# Nanobody mutations against KhpA

Target, the RNA-binding protein KhpA from Acidobacteriaceae: MSDERSIPAVGADDTHTLVTQIARALVDHPEAVLVQAVEREECTILRLHVSESDIGKVIGKQGRTAHSLRTILSAVSMKYHHRYTLDIVENNPAPHAVPAPMMSPEPPA

Starting binder, a 122-residue nanobody (VHH): QVQLQESGGGLVQAGGSLRLSCAASGRTSSIKFMGWFRQAPGKEREFVAAVLWSDGFTYNADSVKGRFTISRDNAKNTVSLQMNSLKPEDTAVYYCAATRVYDLNEEDYDYWGQGTQVTVSS

The predicted pose of the binder on its target:
Amino acid sequence: MSDERSIPAVGADDTHTLVTQIARALVDHPEAVLVQAVEREECTILRLHVSESDIGKVIGKQGRTAHSLRTILSAVSMKYHHRYTLDIVENNPAPHAVPAPMMSPEPPA
Amino acid sequence: QVQLQESGGGLVQAGGSLRLSCAASGRTSSIKFMGWFRQAPGKEREFVAAVLWSDGFTYNADSVKGRFTISRDNAKNTVSLQMNSLKPEDTAVYYCAATRVYDLNEEDYDYWGQGTQVTVSS
């Protein structure tokens, strides 16, 4: 009997790294970038957290930057036969019980 | 299976410093985040700091920022927690912990060390 059903999806690490690296390149506070991967049976939701002052930089004018990221993820999803979607977390109120706050803004060192 | 072993705890006076270490062994390629939680007597366990295994980026709880620094030693599969400017309220059992998922929530940590006591006297 094979254990292949327990092997993590090959694309999860690549996709997480891709979104993380792009976000760090776009923002003024790369130390505050966190990407959560919310795993579902047929889908992974990548929740992107950035400093509040950087939200506009990852969304872009008229949402063009966010749209481009989602287009890239669509192509990655076809490559891996697994749906990867992007959720840019914005306008966060005070943290809720779980899983908020999953990340505090870190001060500059 | 991943095994985590803490070291470096002890008794220290307020204002002092202490360095904790945690060595990971076994199937360490599965680790996504590795870091530290702490639990003081009568309190719930709380997140302290973590490092993203792939690139070494660090995340710190607000309560310790500016005083604690987490770092990863790539060659030894270890993380260290440098604790400076210690206060009596930092007294706790410190637990090394690691995830297999890209999340920092306590319930996502699959692997835990046995804990090491840090006591800060006034």

In the starting model, the nanobody's three CDR loops covered helical target residues (Asp13, His16, Arg24, Glu31) and a neighbouring loop and strand (Val33 to Ala37). Numbering is sequential along each chain, with no antibody scheme applied. All structures and binding outcomes here were computed, not measured. Every mutant was made from, and compared with, the best design so far.

Mutant 1. Histidine went in place of Tyr102 in CDR3. The tyrosine hydrogen-bonded to target Asp13, lay against Asp13, His16 and Ala37, and paired backbones with Ala37. Predicted binding worsened sharply, and no reliable complex emerged. The smaller ring probably could not both fill the site and reach Asp13.

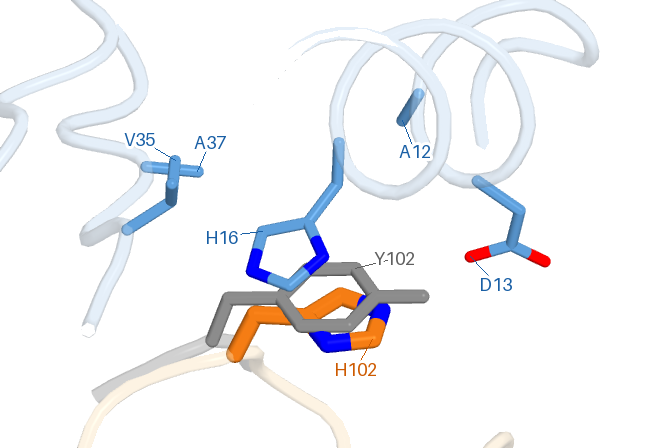
Histidine in place of Tyr102, overlaid on the earlier pose near target Asp13, His16 and Ala37, with the old side chain gray, the new one orange and target residues blue. In every panel, a dashed line is a polar contact in that particular model; a bond that most other predictions lack is treated as absent in the text.

Mutant 2. Glycine went in place of Thr58, a CDR2 residue with no lasting target contact. This variant was predicted to bind more tightly and became the best design so far. Glycine made no steady contact either, but the nanobody shifted. Contacts did not explain the gain, though a freer backbone may have helped the flanking Phe57 and Tyr59 settle.

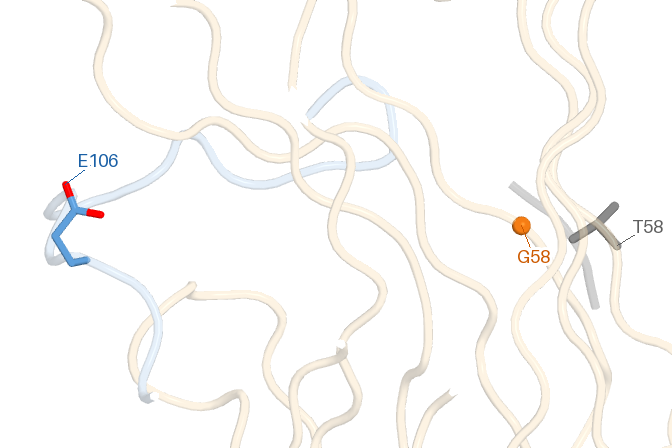
Glycine in place of Thr58, shown with target Glu106.

Mutant 3. Serine went in place of Leu104 in CDR3, which rested on target Leu34. Following this mutation, the nanobody was expected to bind far less tightly. Its placement became uncertain, plausibly because a small polar side chain could not cover the hydrophobic Leu34.

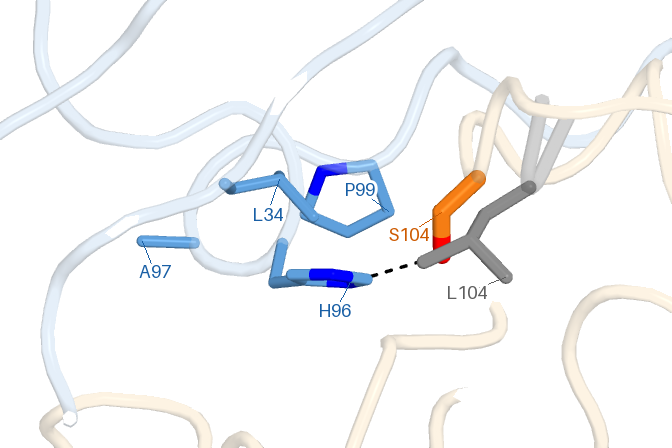
Serine in place of Leu104, with target Leu34 and Pro99.

Mutant 4. Asparagine went in place of Tyr102, whose contacts included target Asp13, His16 and Ala37. Computed binding fell steeply, with no dependable binding arrangement. Asparagine can donate hydrogen bonds, but it likely lacked the reach and broad surface of tyrosine.

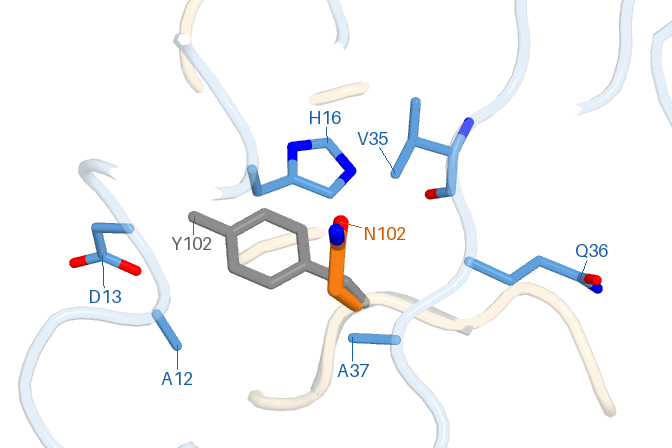
Asparagine in place of Tyr102, overlaid on the earlier pose near target Asp13, His16 and Ala37.

Mutant 5. Isoleucine went in place of Leu52 in CDR2, which sat against target His16. The variant was predicted to bind less tightly. Isoleucine only grazed target His16, Thr20 and Arg24, and the nanobody moved, bringing its Tyr102 against target Ala12. Branching closer to the backbone apparently spoiled the fit despite the unchanged size.

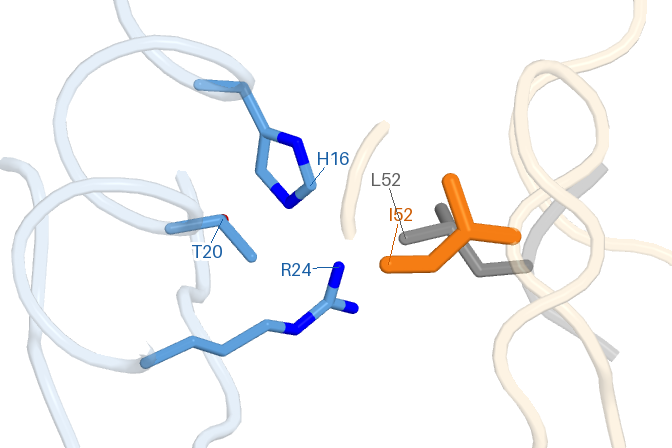
Isoleucine in place of Leu52, with target His16, Thr20 and Arg24.

Mutant 6. Glutamate went in place of Leu104, the CDR3 partner of target Leu34. With this mutation, much weaker binding was expected, and the nanobody found no convincing position. Glutamate is longer than serine but also polar, suggesting that the position needed a hydrophobic surface as well as reach.

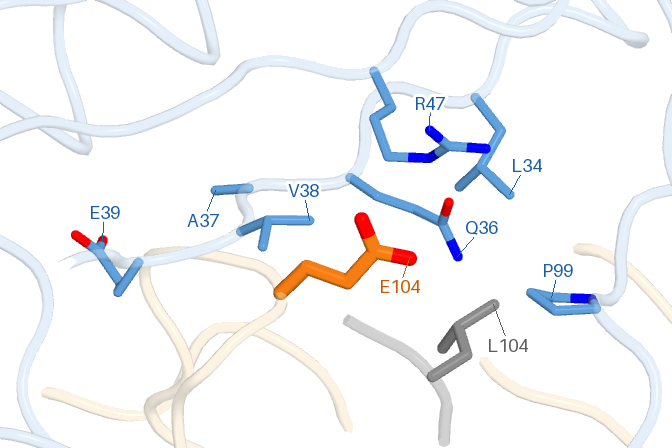
Glutamate in place of Leu104, overlaid on the earlier pose near target Leu34 and Gln36.

Mutant 7. Arginine went in place of Phe57 in CDR2, which lay across target Arg24 and Glu31. Modelled binding worsened. In a shifted complex, the arginine still touched both residues but brought its positive charge close to that of Arg24. Repulsion probably outweighed any attraction to Glu31, a conflict the neutral ring had avoided.

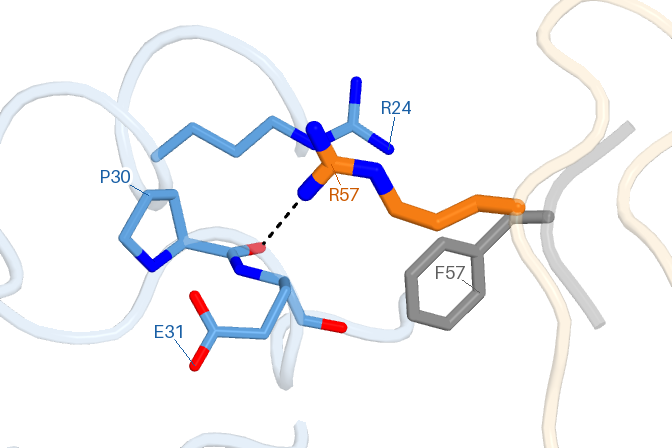
Arginine in place of Phe57, with target Arg24, Pro30 and Glu31.

Mutant 8. Glutamate went in place of Tyr102, which hydrogen-bonded to target Asp13. This variant was predicted to bind far less tightly and could not be placed with confidence. Besides removing the ring, the mutation presumably set one negative charge against another.

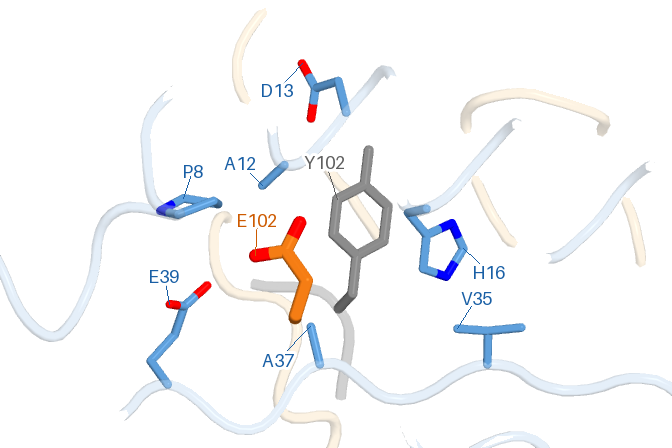
Glutamate in place of Tyr102, overlaid on the earlier pose near target Asp13, His16 and Ala37.

Mutant 9. Threonine went in place of Tyr59 in CDR2, which hydrogen-bonded to the backbone of target Val33 and touched Leu34 and Ala97. After this mutation, the nanobody was expected to bind much more weakly, and no trustworthy complex formed in the model. Threonine retained a hydroxyl but was probably too short to reach Val33 or cover Leu34.

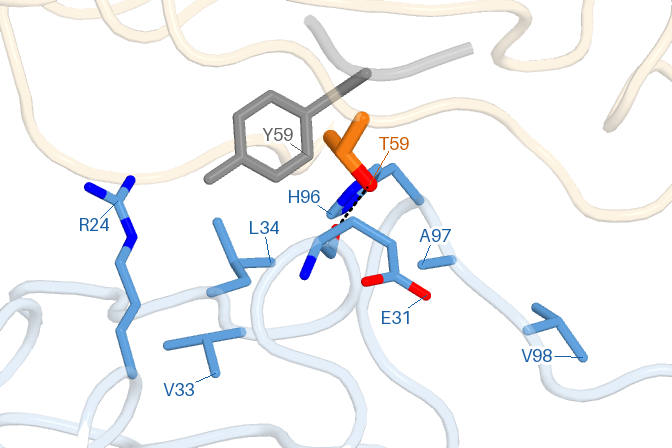
Threonine in place of Tyr59, with target Val33, Leu34 and Ala97.

Mutant 10. Glycine went in place of Leu52, which leaned on target His16. Predicted binding dropped sharply, leaving the nanobody's position unresolved. Removing the side chain likely left a gap over His16. Together with the milder loss for isoleucine, this suggested that both bulk and shape mattered.

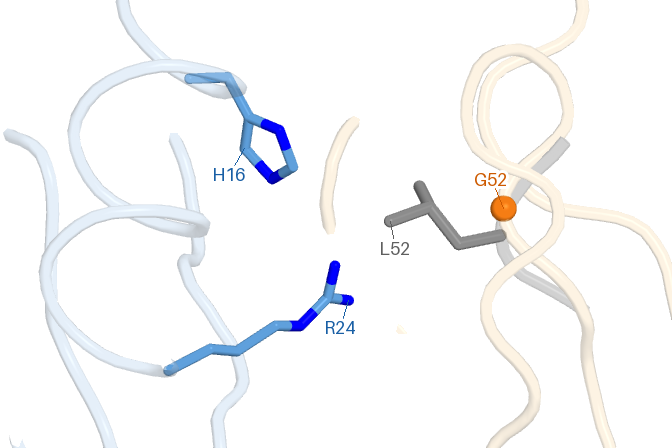
Glycine in place of Leu52, with target His16 and Arg24.

Mutant 11. Isoleucine went in place of Asp55 in CDR2, which formed a salt bridge with target Arg24. The variant was predicted to bind about as tightly as the best design so far and was not adopted. The nanobody shifted, and isoleucine merely brushed target Thr17, Thr20 and Gln21. The salt bridge thus seemed dispensable, perhaps because water competed for both charges.

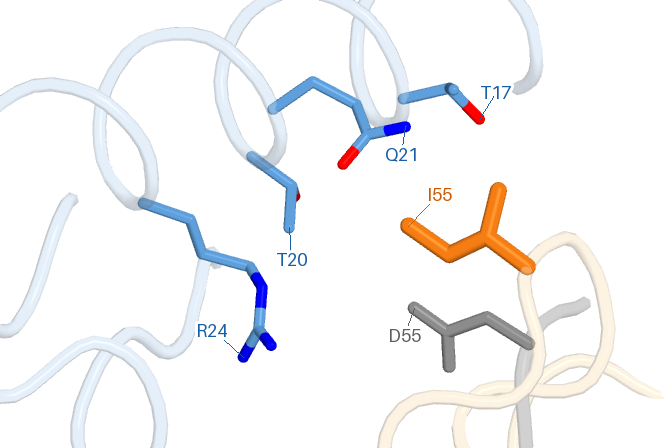
Isoleucine in place of Asp55, with target Thr17, Thr20, Gln21 and Arg24.

Mutant 12. Valine went in place of Tyr102, which spanned target Asp13, His16 and Ala37. Following this mutation, far weaker binding was expected, and the model gave no credible complex. Valine, short and without a polar tip, could probably replace neither the ring's coverage nor its hydrogen bond.

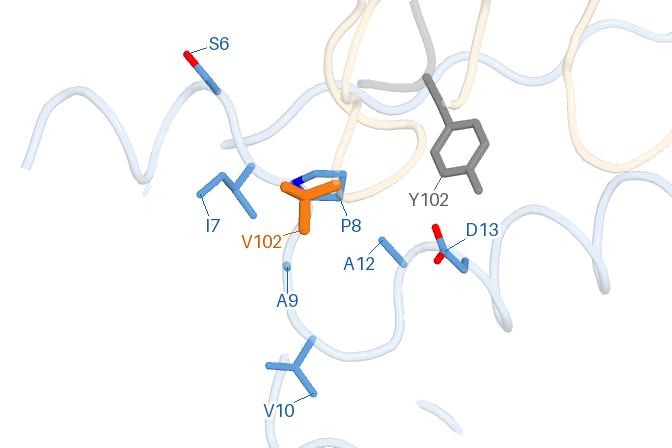
Valine in place of Tyr102, overlaid on the earlier pose near target Pro8, Ala12 and Asp13.

Mutant 13. Serine went in place of Lys32 in CDR1, which formed a salt bridge with target Asp13. Computed binding worsened. Serine held no steady contact, and although a shift brought binder Val101 against target Pro8, this evidently did not compensate. This salt bridge appeared to matter more than the one at Asp55.

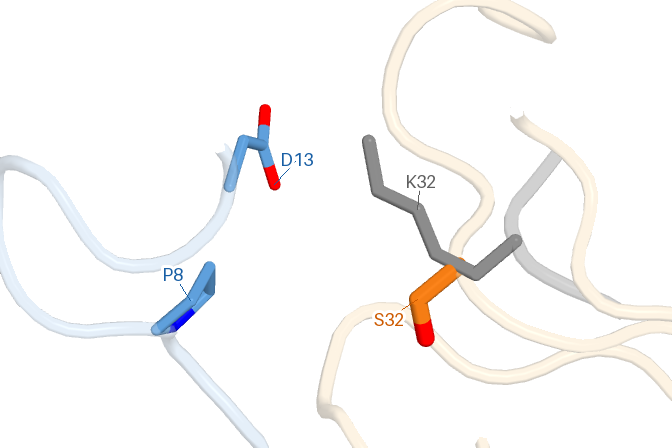
Serine in place of Lys32, with target Pro8 and Asp13.

Mutant 14. Arginine went in place of Tyr102, the ring lying against target Asp13 and His16. This variant was predicted to bind far less tightly, with no well-defined placement. Arginine had length and a charge complementary to Asp13, so the loss suggested that neither could substitute for a rigid ring of the right shape.

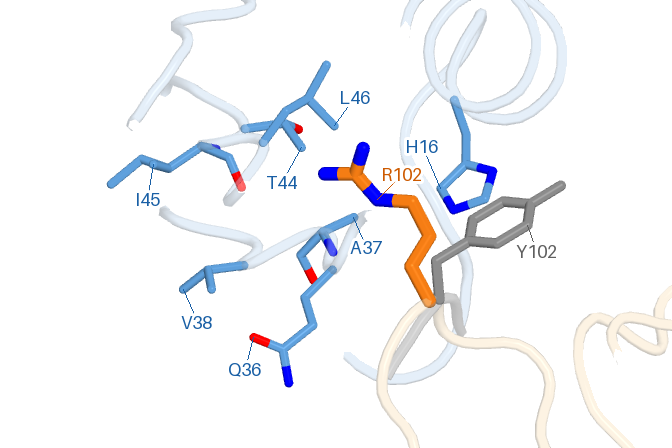
Arginine in place of Tyr102, overlaid on the earlier pose near target His16, Gln36 and Ala37.

Mutant 15. Histidine again went in place of Tyr102, which touched target Asp13, His16 and Ala37, this time with Gly58 present. The nanobody was expected to bind much less tightly, and its position was again uncertain. The CDR2 mutation evidently did not make the smaller ring acceptable.

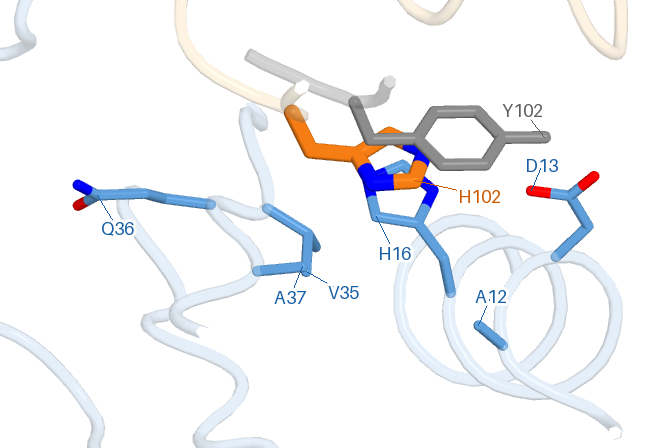
Histidine in place of Tyr102, with target Asp13, His16 and Ala37.

Mutant 16. Asparagine went in place of Asp103 in CDR3, which touched and hydrogen-bonded to target Gln36. Predicted binding improved, and this mutation joined Gly58 in the best design so far. Asparagine stayed against Gln36 without the hydrogen bond. As the nanobody shifted, its Leu104 gained a backbone hydrogen bond to Gln36, its Tyr102 met target Ala12, and its Arg100 met target Ser6. Removing the charge may have let CDR3 sit better along the target strand.

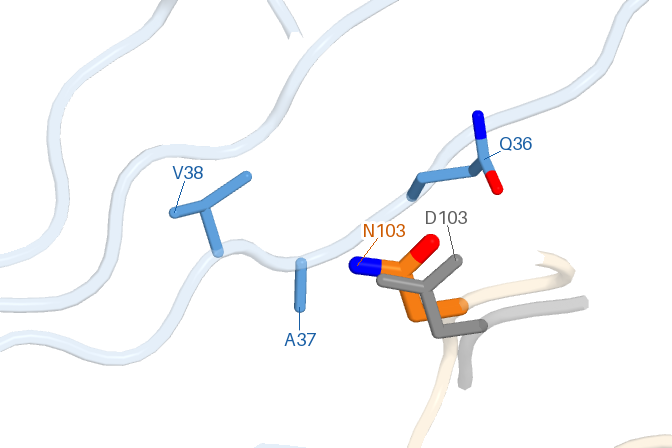
Asparagine in place of Asp103, with target Gln36, Ala37 and Val38.

Mutant 17. Leucine went in place of Tyr102, which now touched target Ala12 as well as Asp13, His16 and Ala37. The variant was predicted to bind far less tightly. Leucine kept the contacts with Ala12 and His16 and the backbone bond to Ala37, but lost Asp13. In the shifted complex, binder Asp110 gained a salt bridge with target Arg5, while binder Arg100 left target Ser6. Hydrophobic contact alone seemed insufficient, pointing to tyrosine's reach to Asp13.

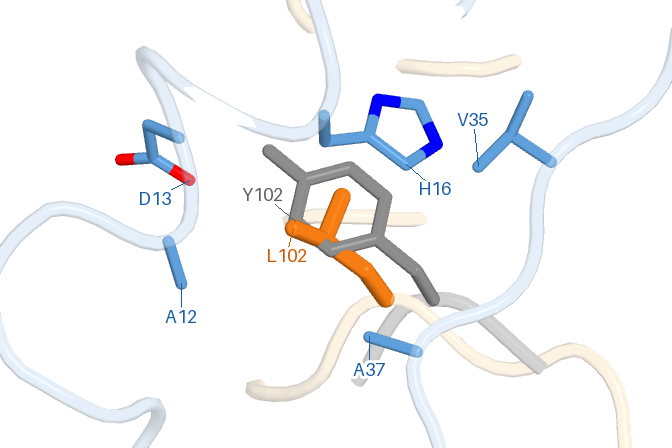
Leucine in place of Tyr102, with target Ala12, Asp13, His16 and Ala37.

Mutant 18. Arginine went in place of Ser54, a CDR2 residue with no consistent target contact. Following this mutation, the nanobody was expected to bind more tightly, and the arginine was kept. With some repositioning, it hydrogen-bonded to target His16 and Thr17 and lay against Thr17. Its length probably let it reach polar groups on the helix that serine could not.

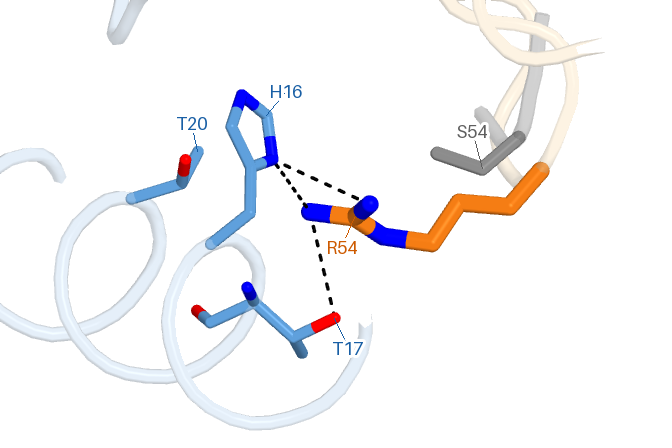
Arginine in place of Ser54, with target His16, Thr17 and Thr20.

The best design overall carried arginine in place of Ser54, glycine in place of Thr58 and asparagine in place of Asp103. It was predicted to bind far more tightly than the starting nanobody, with moderate confidence in the modelled interface.

Final binder: QVQLQESGGGLVQAGGSLRLSCAASGRTSSIKFMGWFRQAPGKEREFVAAVLWRDGFGYNADSVKGRFTISRDNAKNTVSLQMNSLKPEDTAVYYCAATRVYNLNEEDYDYWGQGTQVTVSS

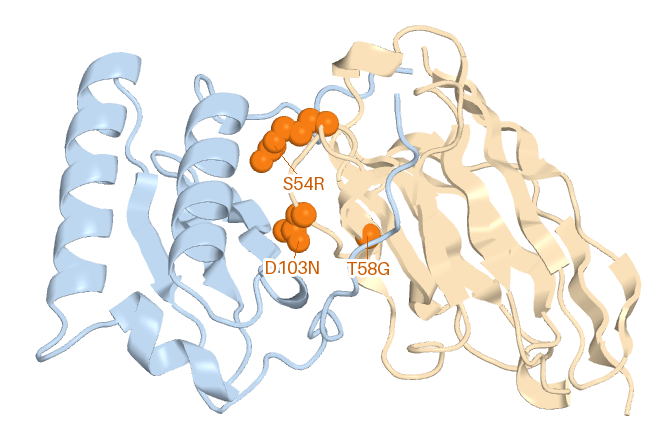
The whole final complex, with the target pale blue, the binder pale orange and side chains that differ from the start as orange spheres.

Against KhpA, the predictions favored a binder that covered both the helix around target His16 and the strand around target Leu34. They called for tyrosine at binder position 102, bridging target Asp13 and Ala37, and no smaller ring, aliphatic, polar or charged replacement tried there came close. They also favored hydrophobic Leu104 and aromatic Tyr59 over target Leu34, with Tyr59 reaching the target's Val33 backbone, and the specific shape of Leu52 against target His16.

Around these anchors, the predictions preferred a positive Lys32 beside target Asp13, a neutral ring at 57 over target Arg24, and a long hydrogen-bond donor at 54 for target His16 and Thr17. Neutral asparagine at 103 and glycine at 58 seemed to help indirectly, while position 55 tolerated losing its charge. The changes to avoid were shrinking the anchors, putting polar side chains at 104, and placing like charges beside target Asp13 or Arg24.